# Nanobody variants against a bacterial DUF3263 domain-containing protein

Target, a bacterial DUF3263 domain-containing protein: MPFEYSPEVLQVLAEHGVRPTASTPPALVKDHVTTLYLYELRSLRAAMMREEFPKREYADRVARLRSRYRLMSLSSERWVKKA

Starting nanobody, numbered sequentially along the chain: EVQLVESGGGLVQAGGSLRLFCAASGFTSDDYSTSWLRQAPGKRREWVAYIYNKDHALYADSVKDRFTISRDNAKNTVSLQMNSLKPEDTAIYFCARVVKEIIGGRLKETLYWGQGTQVTVSS

This is the structural model for those sequences.
């Protein structure tokens, strides 16, 4: 079953180094993007605990990280055109 | 006890091949995804490959067509076959697993990762 990803979604995915094919279900791509976010978030918290930056900056750094992963706020059905 | 253990790393000449393994134990859920990430000295950790079940794999552009991720449910392992290795592939490679569970009607996702295995590609 081919999927037709919207160009805007493909551009954001490419920024993460992710290039789905027409056979890649969007729910699985979203799972992968979520995995990348969770990994980066845990790394950011670990860096704060190691005092690599001031604790007061943590919330702002989380917000910036989250903004790079804004696709997660959109349900995966919205990543493709309706069949 | 929940564990992910990487193995299969080593020293190899450019153009060579290695196969990495991620062995899982202590997990009770079969609804999970597995990723490989790597970290070279002085660089940020980057993702390499992702798999959900046996059919759905994604690769970073830098490794596409050279690396293959596969899942062996009978052995409870995920492997990464690395071909045509380059010096820029030198890194510590980590496997990570996200386990999905429905708790109280809500999806809960838990990230686990291993300690890493060193891959060194000599020029």
């Amino acid at each position: 079953m081919p999927f037709e990803y919207s160009p805007e979604v493909l551009q954001v995915l490419a920024e993460h180094g992710v290039r789905p094919t027409a056979s890649t279900p969007p729910a699985l791509v979203k799972d992968h993007v979520t995995t990348l976010y969770l990994y980066e978030l845990r790394s950011l918290r670990a860096a704060m605990m190691r005092e690599e930056f001031p604790k007061r900056e943590y919330a702002d750094r989380v917000a910036r990280l989250r903004s790079r992963y804004r696709l997660m706020s959109l349900s995966s059905e919205r990543w493709v055109k309706k069949a | 006890e929940v564990q992910l253990v990487e193995s299969g790393g080593g020293l190899v000449q450019a153009g060579g091949s290695l196969r990495l393994f991620c062995a899982a134990s202590g997990f009770t859920s079969d609804d999970y995804s597995t990723s490989w990430l790597r970290q070279a000295p002085g660089k940020r950790r980057e993702w390499v490959a992702y798999i959900y079940n046996k059919d759905h794999a994604l690769y970073a552009d830098s490794v596409k067509d050279r690396f293959t991720i596969s899942r062996d449910n009978a052995k409870n392992t995920v492997s990464l076959q690395m071909n045509s290795l380059k010096p820029e592939d030198t890194a510590i490679y980590f496997c990570a697993r996200v386990v999905k569970e429905i708790i109280g009607g809500r999806l809960k996702e838990t990230l686990y990762w291993g300690q890493g295995t060193q891959v060194t590609v000599s020029s």

All structures and binding outcomes described here were computed, and none was measured experimentally.

## S33→A + E109→Y

The S33→A + E109→Y variant was predicted to bind about as tightly as the starting nanobody, which remained the baseline. The mutations removed a hydroxyl from CDR1 and exchanged a CDR3 acid for an aromatic ring. Neither design could be placed reliably on the target, so their contacts could not be compared.

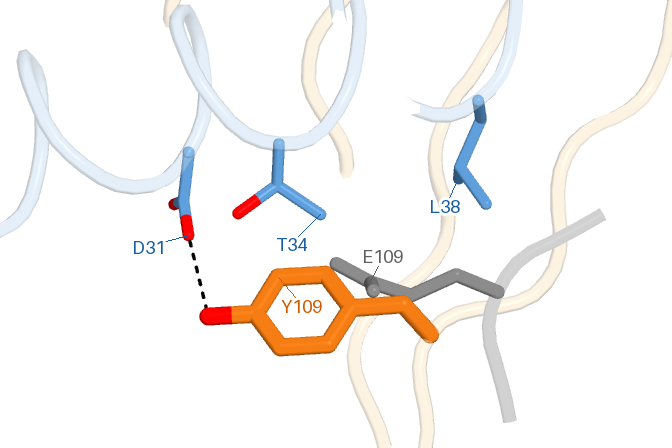
E109→Y, with the old side chain in gray, the new one in orange, and target D31, T34 and L38 in blue. Here and below, any dashes link polar atoms that lie close in one sampled model; the discussion ignores those that don't recur across predictions.

## S33→A + L58→D

The S33→A + L58→D variant was a weaker predicted binder than the baseline and was dropped. Replacing a CDR2 leucine with a charged aspartate may have removed useful nonpolar surface, but no dependable structure was available to check this.

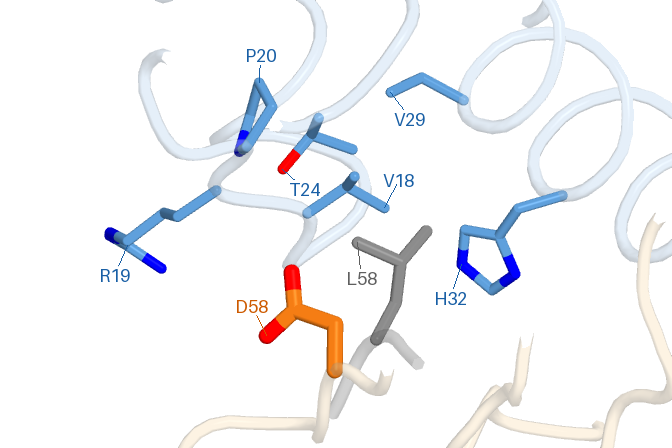
L58→D, shown with target V18, R19, V29 and H32.

## S33→A + Y50→L + V98→L

Judged against the baseline, S33→A + Y50→L + V98→L conferred little change in predicted binding and was not kept. Alongside the CDR1 alanine, leucines replaced a CDR2 ring and a smaller CDR3 valine. The binding orientation stayed uncertain.

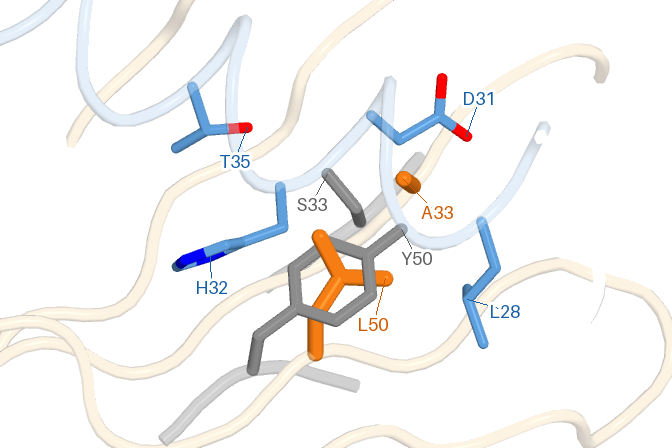
Y50→L and S33→A, shown with target L28, D31, H32 and T35.

## S33→Y + Y52→I + K100→N

Binding was modelled for S33→Y + Y52→I + K100→N, and the combination hurt it. CDR1 gained a ring, CDR2 lost one, and CDR3 lost a positive charge. Without a credible complex, the decline could not be traced to any contact. The baseline stood.

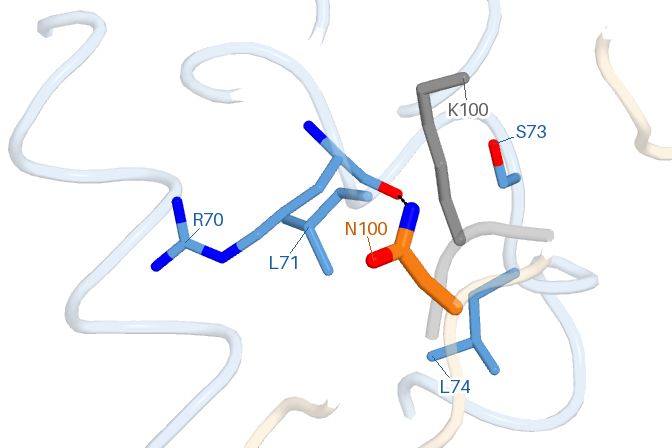
K100→N, with the old binder overlaid on the new pose, shown with target R70, L71, S73 and L74.

## Y50→N + V98→S

The next change was Y50→N + V98→S, and the predicted outcome was a decline in binding. Both mutations substituted smaller, polar side chains, which offer less hydrophobic surface to bury. That explanation lacked a reliable structure to support it, and the variant was set aside.

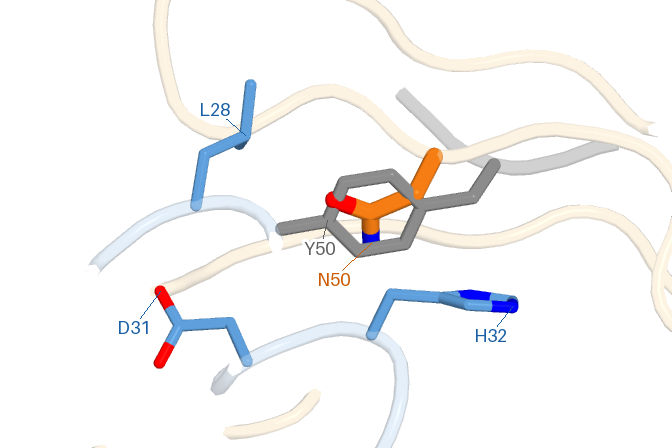
Y50→N, shown with target L28, D31 and H32.

## S35→Y + Y50→Q

Variant S35→Y + Y50→Q gave a loss of predicted affinity and was discarded. It put a bulky ring at the end of CDR1 and a flexible amide in place of the CDR2 tyrosine. Its placement was again too uncertain to explain the result.

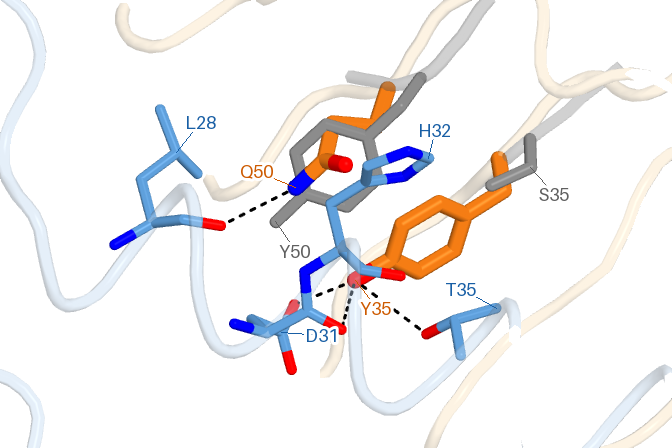
Y50→Q and S35→Y, shown with target L28, D31, H32 and T35.

## Y50→L + Y52→N + H56→Q

The Y50→L + Y52→N + H56→Q variant was predicted to bind far more tightly than the baseline. The nanobody now took up a well-defined position, with CDR2 against a helical stretch of the target. Binder L50 lay against target L28, D31 and H32, while binder N52 and Q56 both met target L28.

Removing bulky rings may have let CDR2 settle around that leucine. No mutation could be credited alone, and Y50→L had brought no gain with different partners earlier. All three were carried forward as the new baseline.

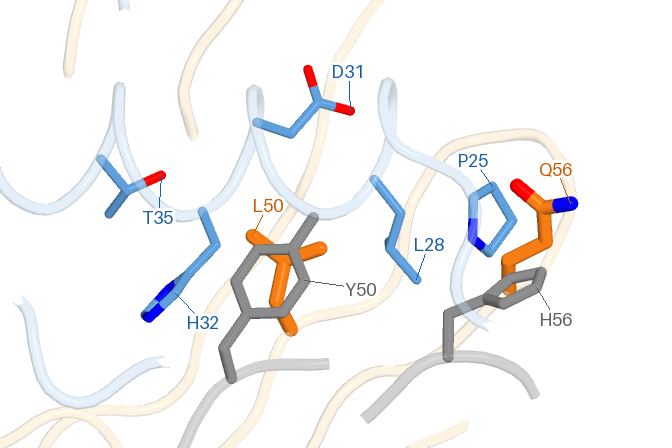
Y50→L and H56→Q, shown with target P25, L28, D31, H32 and T35.

## L50→N + L58→H + V98→T

The L50→N + L58→H + V98→T variant was a much weaker predicted binder than the baseline. Binder L50 and L58 had both rested on target L28 and H32, and binder V98 on target T35 and L38. Making all three more polar probably undermined this hydrophobic packing. The variant had no clear binding orientation and was dropped.

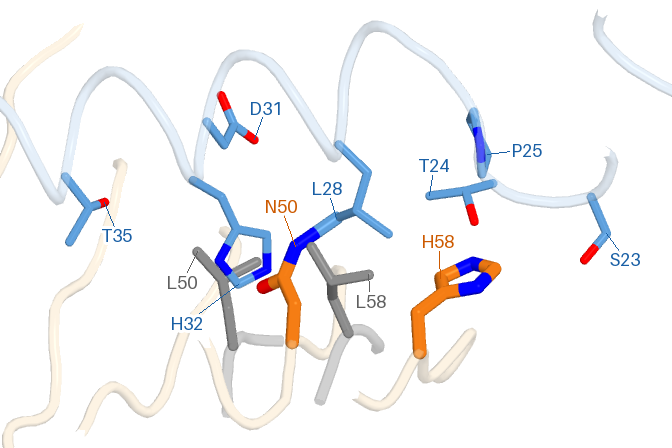
L58→H and L50→N, shown with target P25, L28, D31 and H32.

## S35→T + V98→I + L111→Y

Judged against the baseline, S35→T + V98→I + L111→Y conferred greatly diminished predicted binding. Binder S35 had only grazed target T35, which binder V98 also contacted. In CDR3, L111 had leaned on target L38 and Y39 and made a backbone hydrogen bond to target R42.

Each replacement was larger, so crowding against the helix was a plausible cause. No reliable complex emerged, and the baseline was retained.

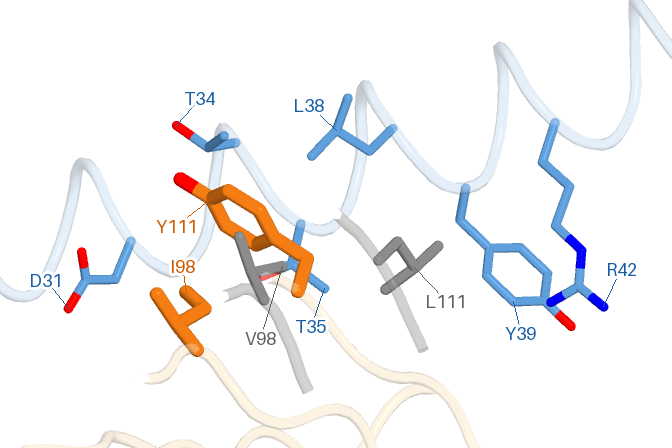
L111→Y and V98→I, shown with target T35, L38, Y39 and R42.

## S29→L + K108→R + E109→Y

Binding was modelled for S29→L + K108→R + E109→Y, which hurt it severely. Binder positions 29 in CDR1 and 108 in CDR3 made no lasting contact before or after mutation. Binder E109 had brushed target T34 and L38, whereas Y109 brushed only L38.

Elsewhere, the salt bridge between binder K100 and target D31 disappeared. This suggested an indirect disturbance of CDR3, since the local contacts hardly explained so large a loss. The mutations were not kept.

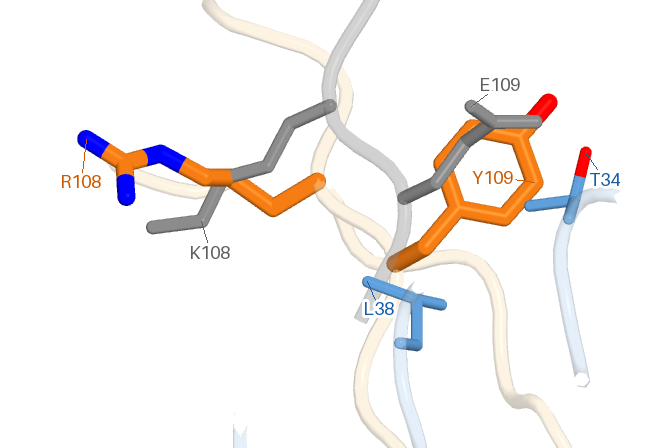
E109→Y and K108→R, shown with target T34 and L38.

## Q56→F + L58→S + V98→Y

The binder next received Q56→F + L58→S + V98→Y, and the outcome was a steep decline in predicted binding. Binder Q56 and L58 had shared target L28, with L58 also reaching target H32. Serine was probably too small to replace that leucine, while tyrosine may have overfilled the valine's space beside target T35 and L38. The phenylalanine's effect could not be separated. The variant lacked a settled position and was rejected.

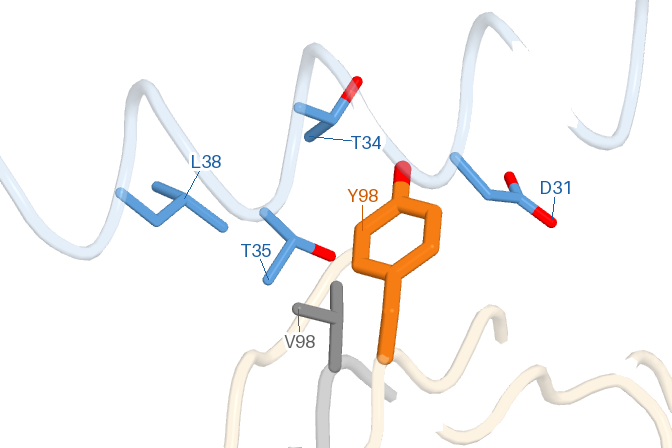
V98→Y, shown with target D31, T34, T35 and L38.

## S33→T + N52→T + L58→V

Variant S33→T + N52→T + L58→V gave a large loss of predicted affinity. In the baseline, binder S33 touched target D31, while binder N52 and L58 touched target L28. Although the mutations looked conservative, each introduced a branch at the β-carbon, close to the backbone, which may have spoiled the fit. The complex became poorly defined, and the baseline stood.

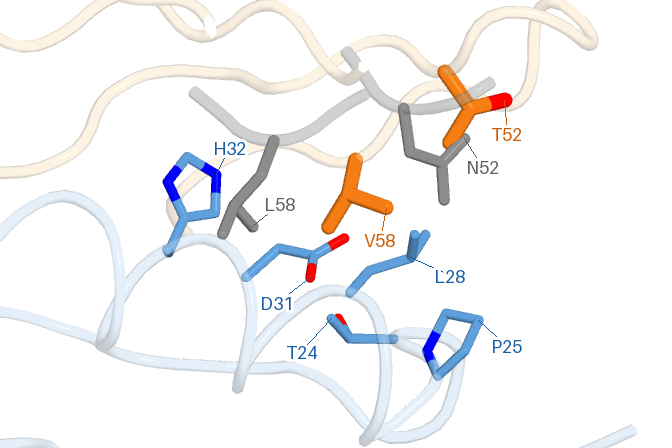
L58→V and N52→T, shown with target P25, L28, D31 and H32.

## K100→N + E109→W + L111→E

The K100→N + E109→W + L111→E variant was predicted to bind far less tightly than the baseline. Asparagine could not preserve the lysine's salt bridge to target D31, and tryptophan added bulk where contact with target T34 and L38 had been slight. Glutamate put a charge where leucine had covered target L38 and Y39, probably a costly place to shed water. The variant could not be positioned with confidence and was dropped.

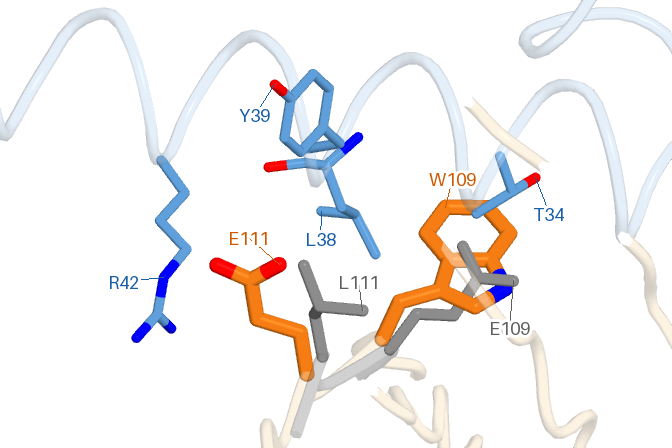
L111→E and E109→W, shown with target T34, L38, Y39 and R42.

## L50→F + Q56→M

The L50→F + Q56→M variant was a stronger predicted binder than the baseline. Binder F50 kept the leucine's contacts with target L28, D31 and H32 and extended to T35. Binder M56 stayed on target L28 and also reached P25. Broader nonpolar coverage was a likely reason for the pair's gain.

Framework contacts changed too. Binder W47 traded its hydrogen bond to target H32 for one to the backbone of target H16, and nestled against target V18 and L36. Binder S33 lost its contact with target D31. This variant became the baseline.

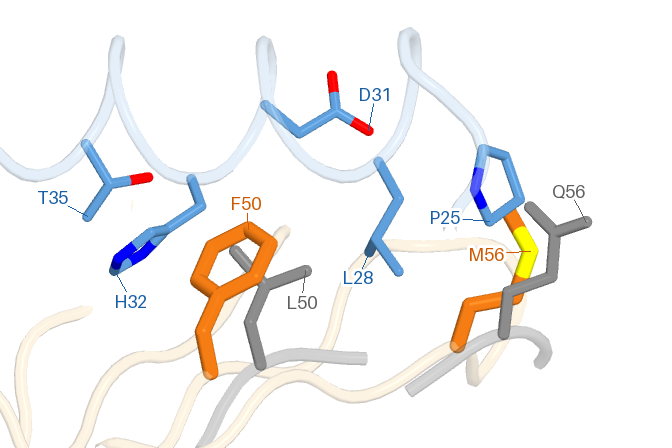
L50→F and Q56→M, shown with target P25, L28, D31, H32 and T35.

## N52→H + L58→Y + A96→L

Judged against the baseline, N52→H + L58→Y + A96→L conferred much poorer predicted binding. By now binder N52 touched target L28 and hydrogen-bonded to target D31, binder L58 lay against target L28, V29 and H32, and A96 in CDR3 met target Y39. Enlarging all three may have forced the surfaces apart, although no trustworthy structure showed how. The variant was set aside.

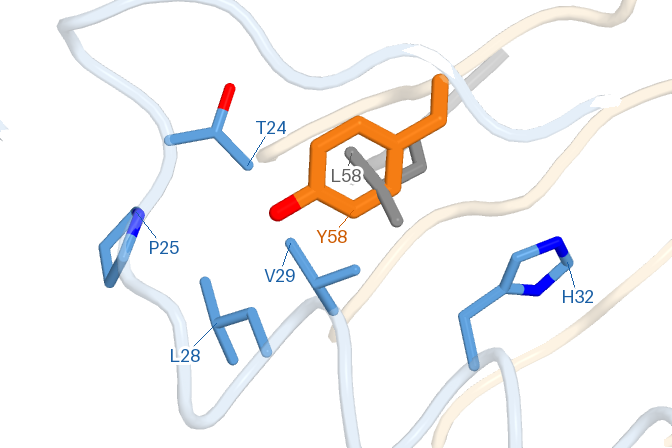
L58→Y, shown with target P25, L28, V29 and H32.

## F50→L + M56→Q + E109→Y

Binding was modelled for F50→L + M56→Q + E109→Y, which hurt it greatly. The CDR2 reversions gave up target T35 and P25, and binder L58 lost target V29. Binder W47 left target V18, and its hydrogen bond returned from target H16 to H32.

Binder Y109 now rested on target T34 and binder S33 hydrogen-bonded to target D31, but these did not compensate. The loss exceeded the earlier gain from F50 and M56, suggesting that Y109 carried a cost of its own in this complex. The baseline was retained.

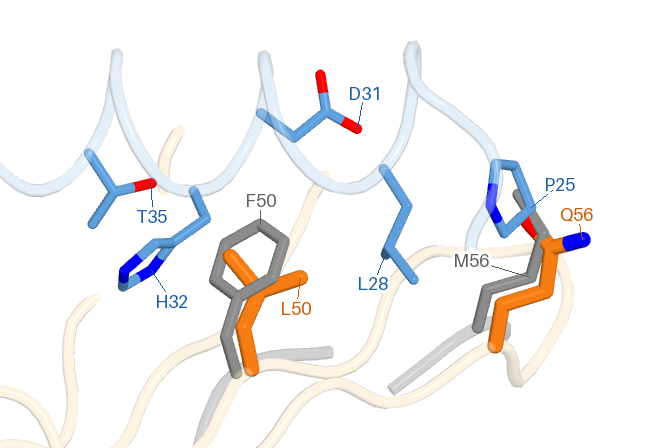
F50→L and M56→Q, shown with target P25, L28, D31, H32 and T35.

## The final design: Y50→F + Y52→N + H56→M

The best design overall, predicted to bind far more tightly than the start, was: EVQLVESGGGLVQAGGSLRLFCAASGFTSDDYSTSWLRQAPGKRREWVAFINNKDMALYADSVKDRFTISRDNAKNTVSLQMNSLKPEDTAIYFCARVVKEIIGGRLKETLYWGQGTQVTVSS

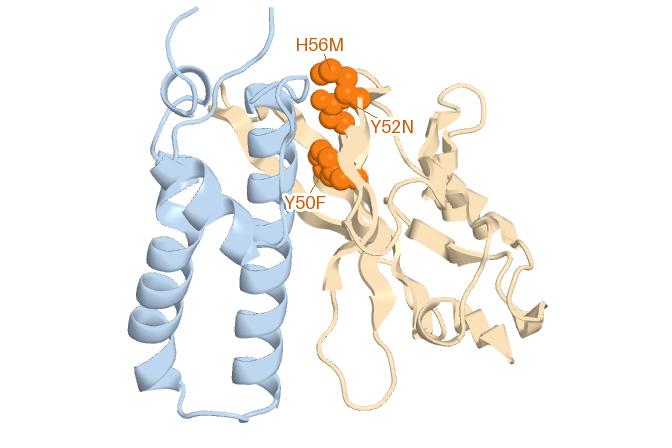
The whole final complex, with the target in pale blue, the binder in pale orange, and side chains that differ from the start as orange spheres.

## What the target wants from a binder

The predictions favored a largely hydrophobic CDR2 around target L28 and H32: phenylalanine at binder position 50, flexible methionine at 56 and leucine at 58, with a compact asparagine at 52 hydrogen-bonding to target D31. In CDR3 they favored the modest aliphatic side chains of A96, V98 and L111, which together covered target T35, L38, Y39 and R42.

The framework, which was never varied, completed the modelled interface. Binder L37, R45 and W113 gathered around target Y39, binder W47 engaged target H16, V18, H32 and L36, and binder D61 formed a salt bridge with target R19.

The predictions disfavored combinations that placed polar side chains at binder positions 50, 58, 98 or 111, or enlarged 35, 52, 96, 98 or 111 once the interface had formed. They also favored leaving K100 and E109 alone, although neither was among the main final contacts. Because every variant carried several mutations, these preferences applied more firmly to the combinations than to any single position.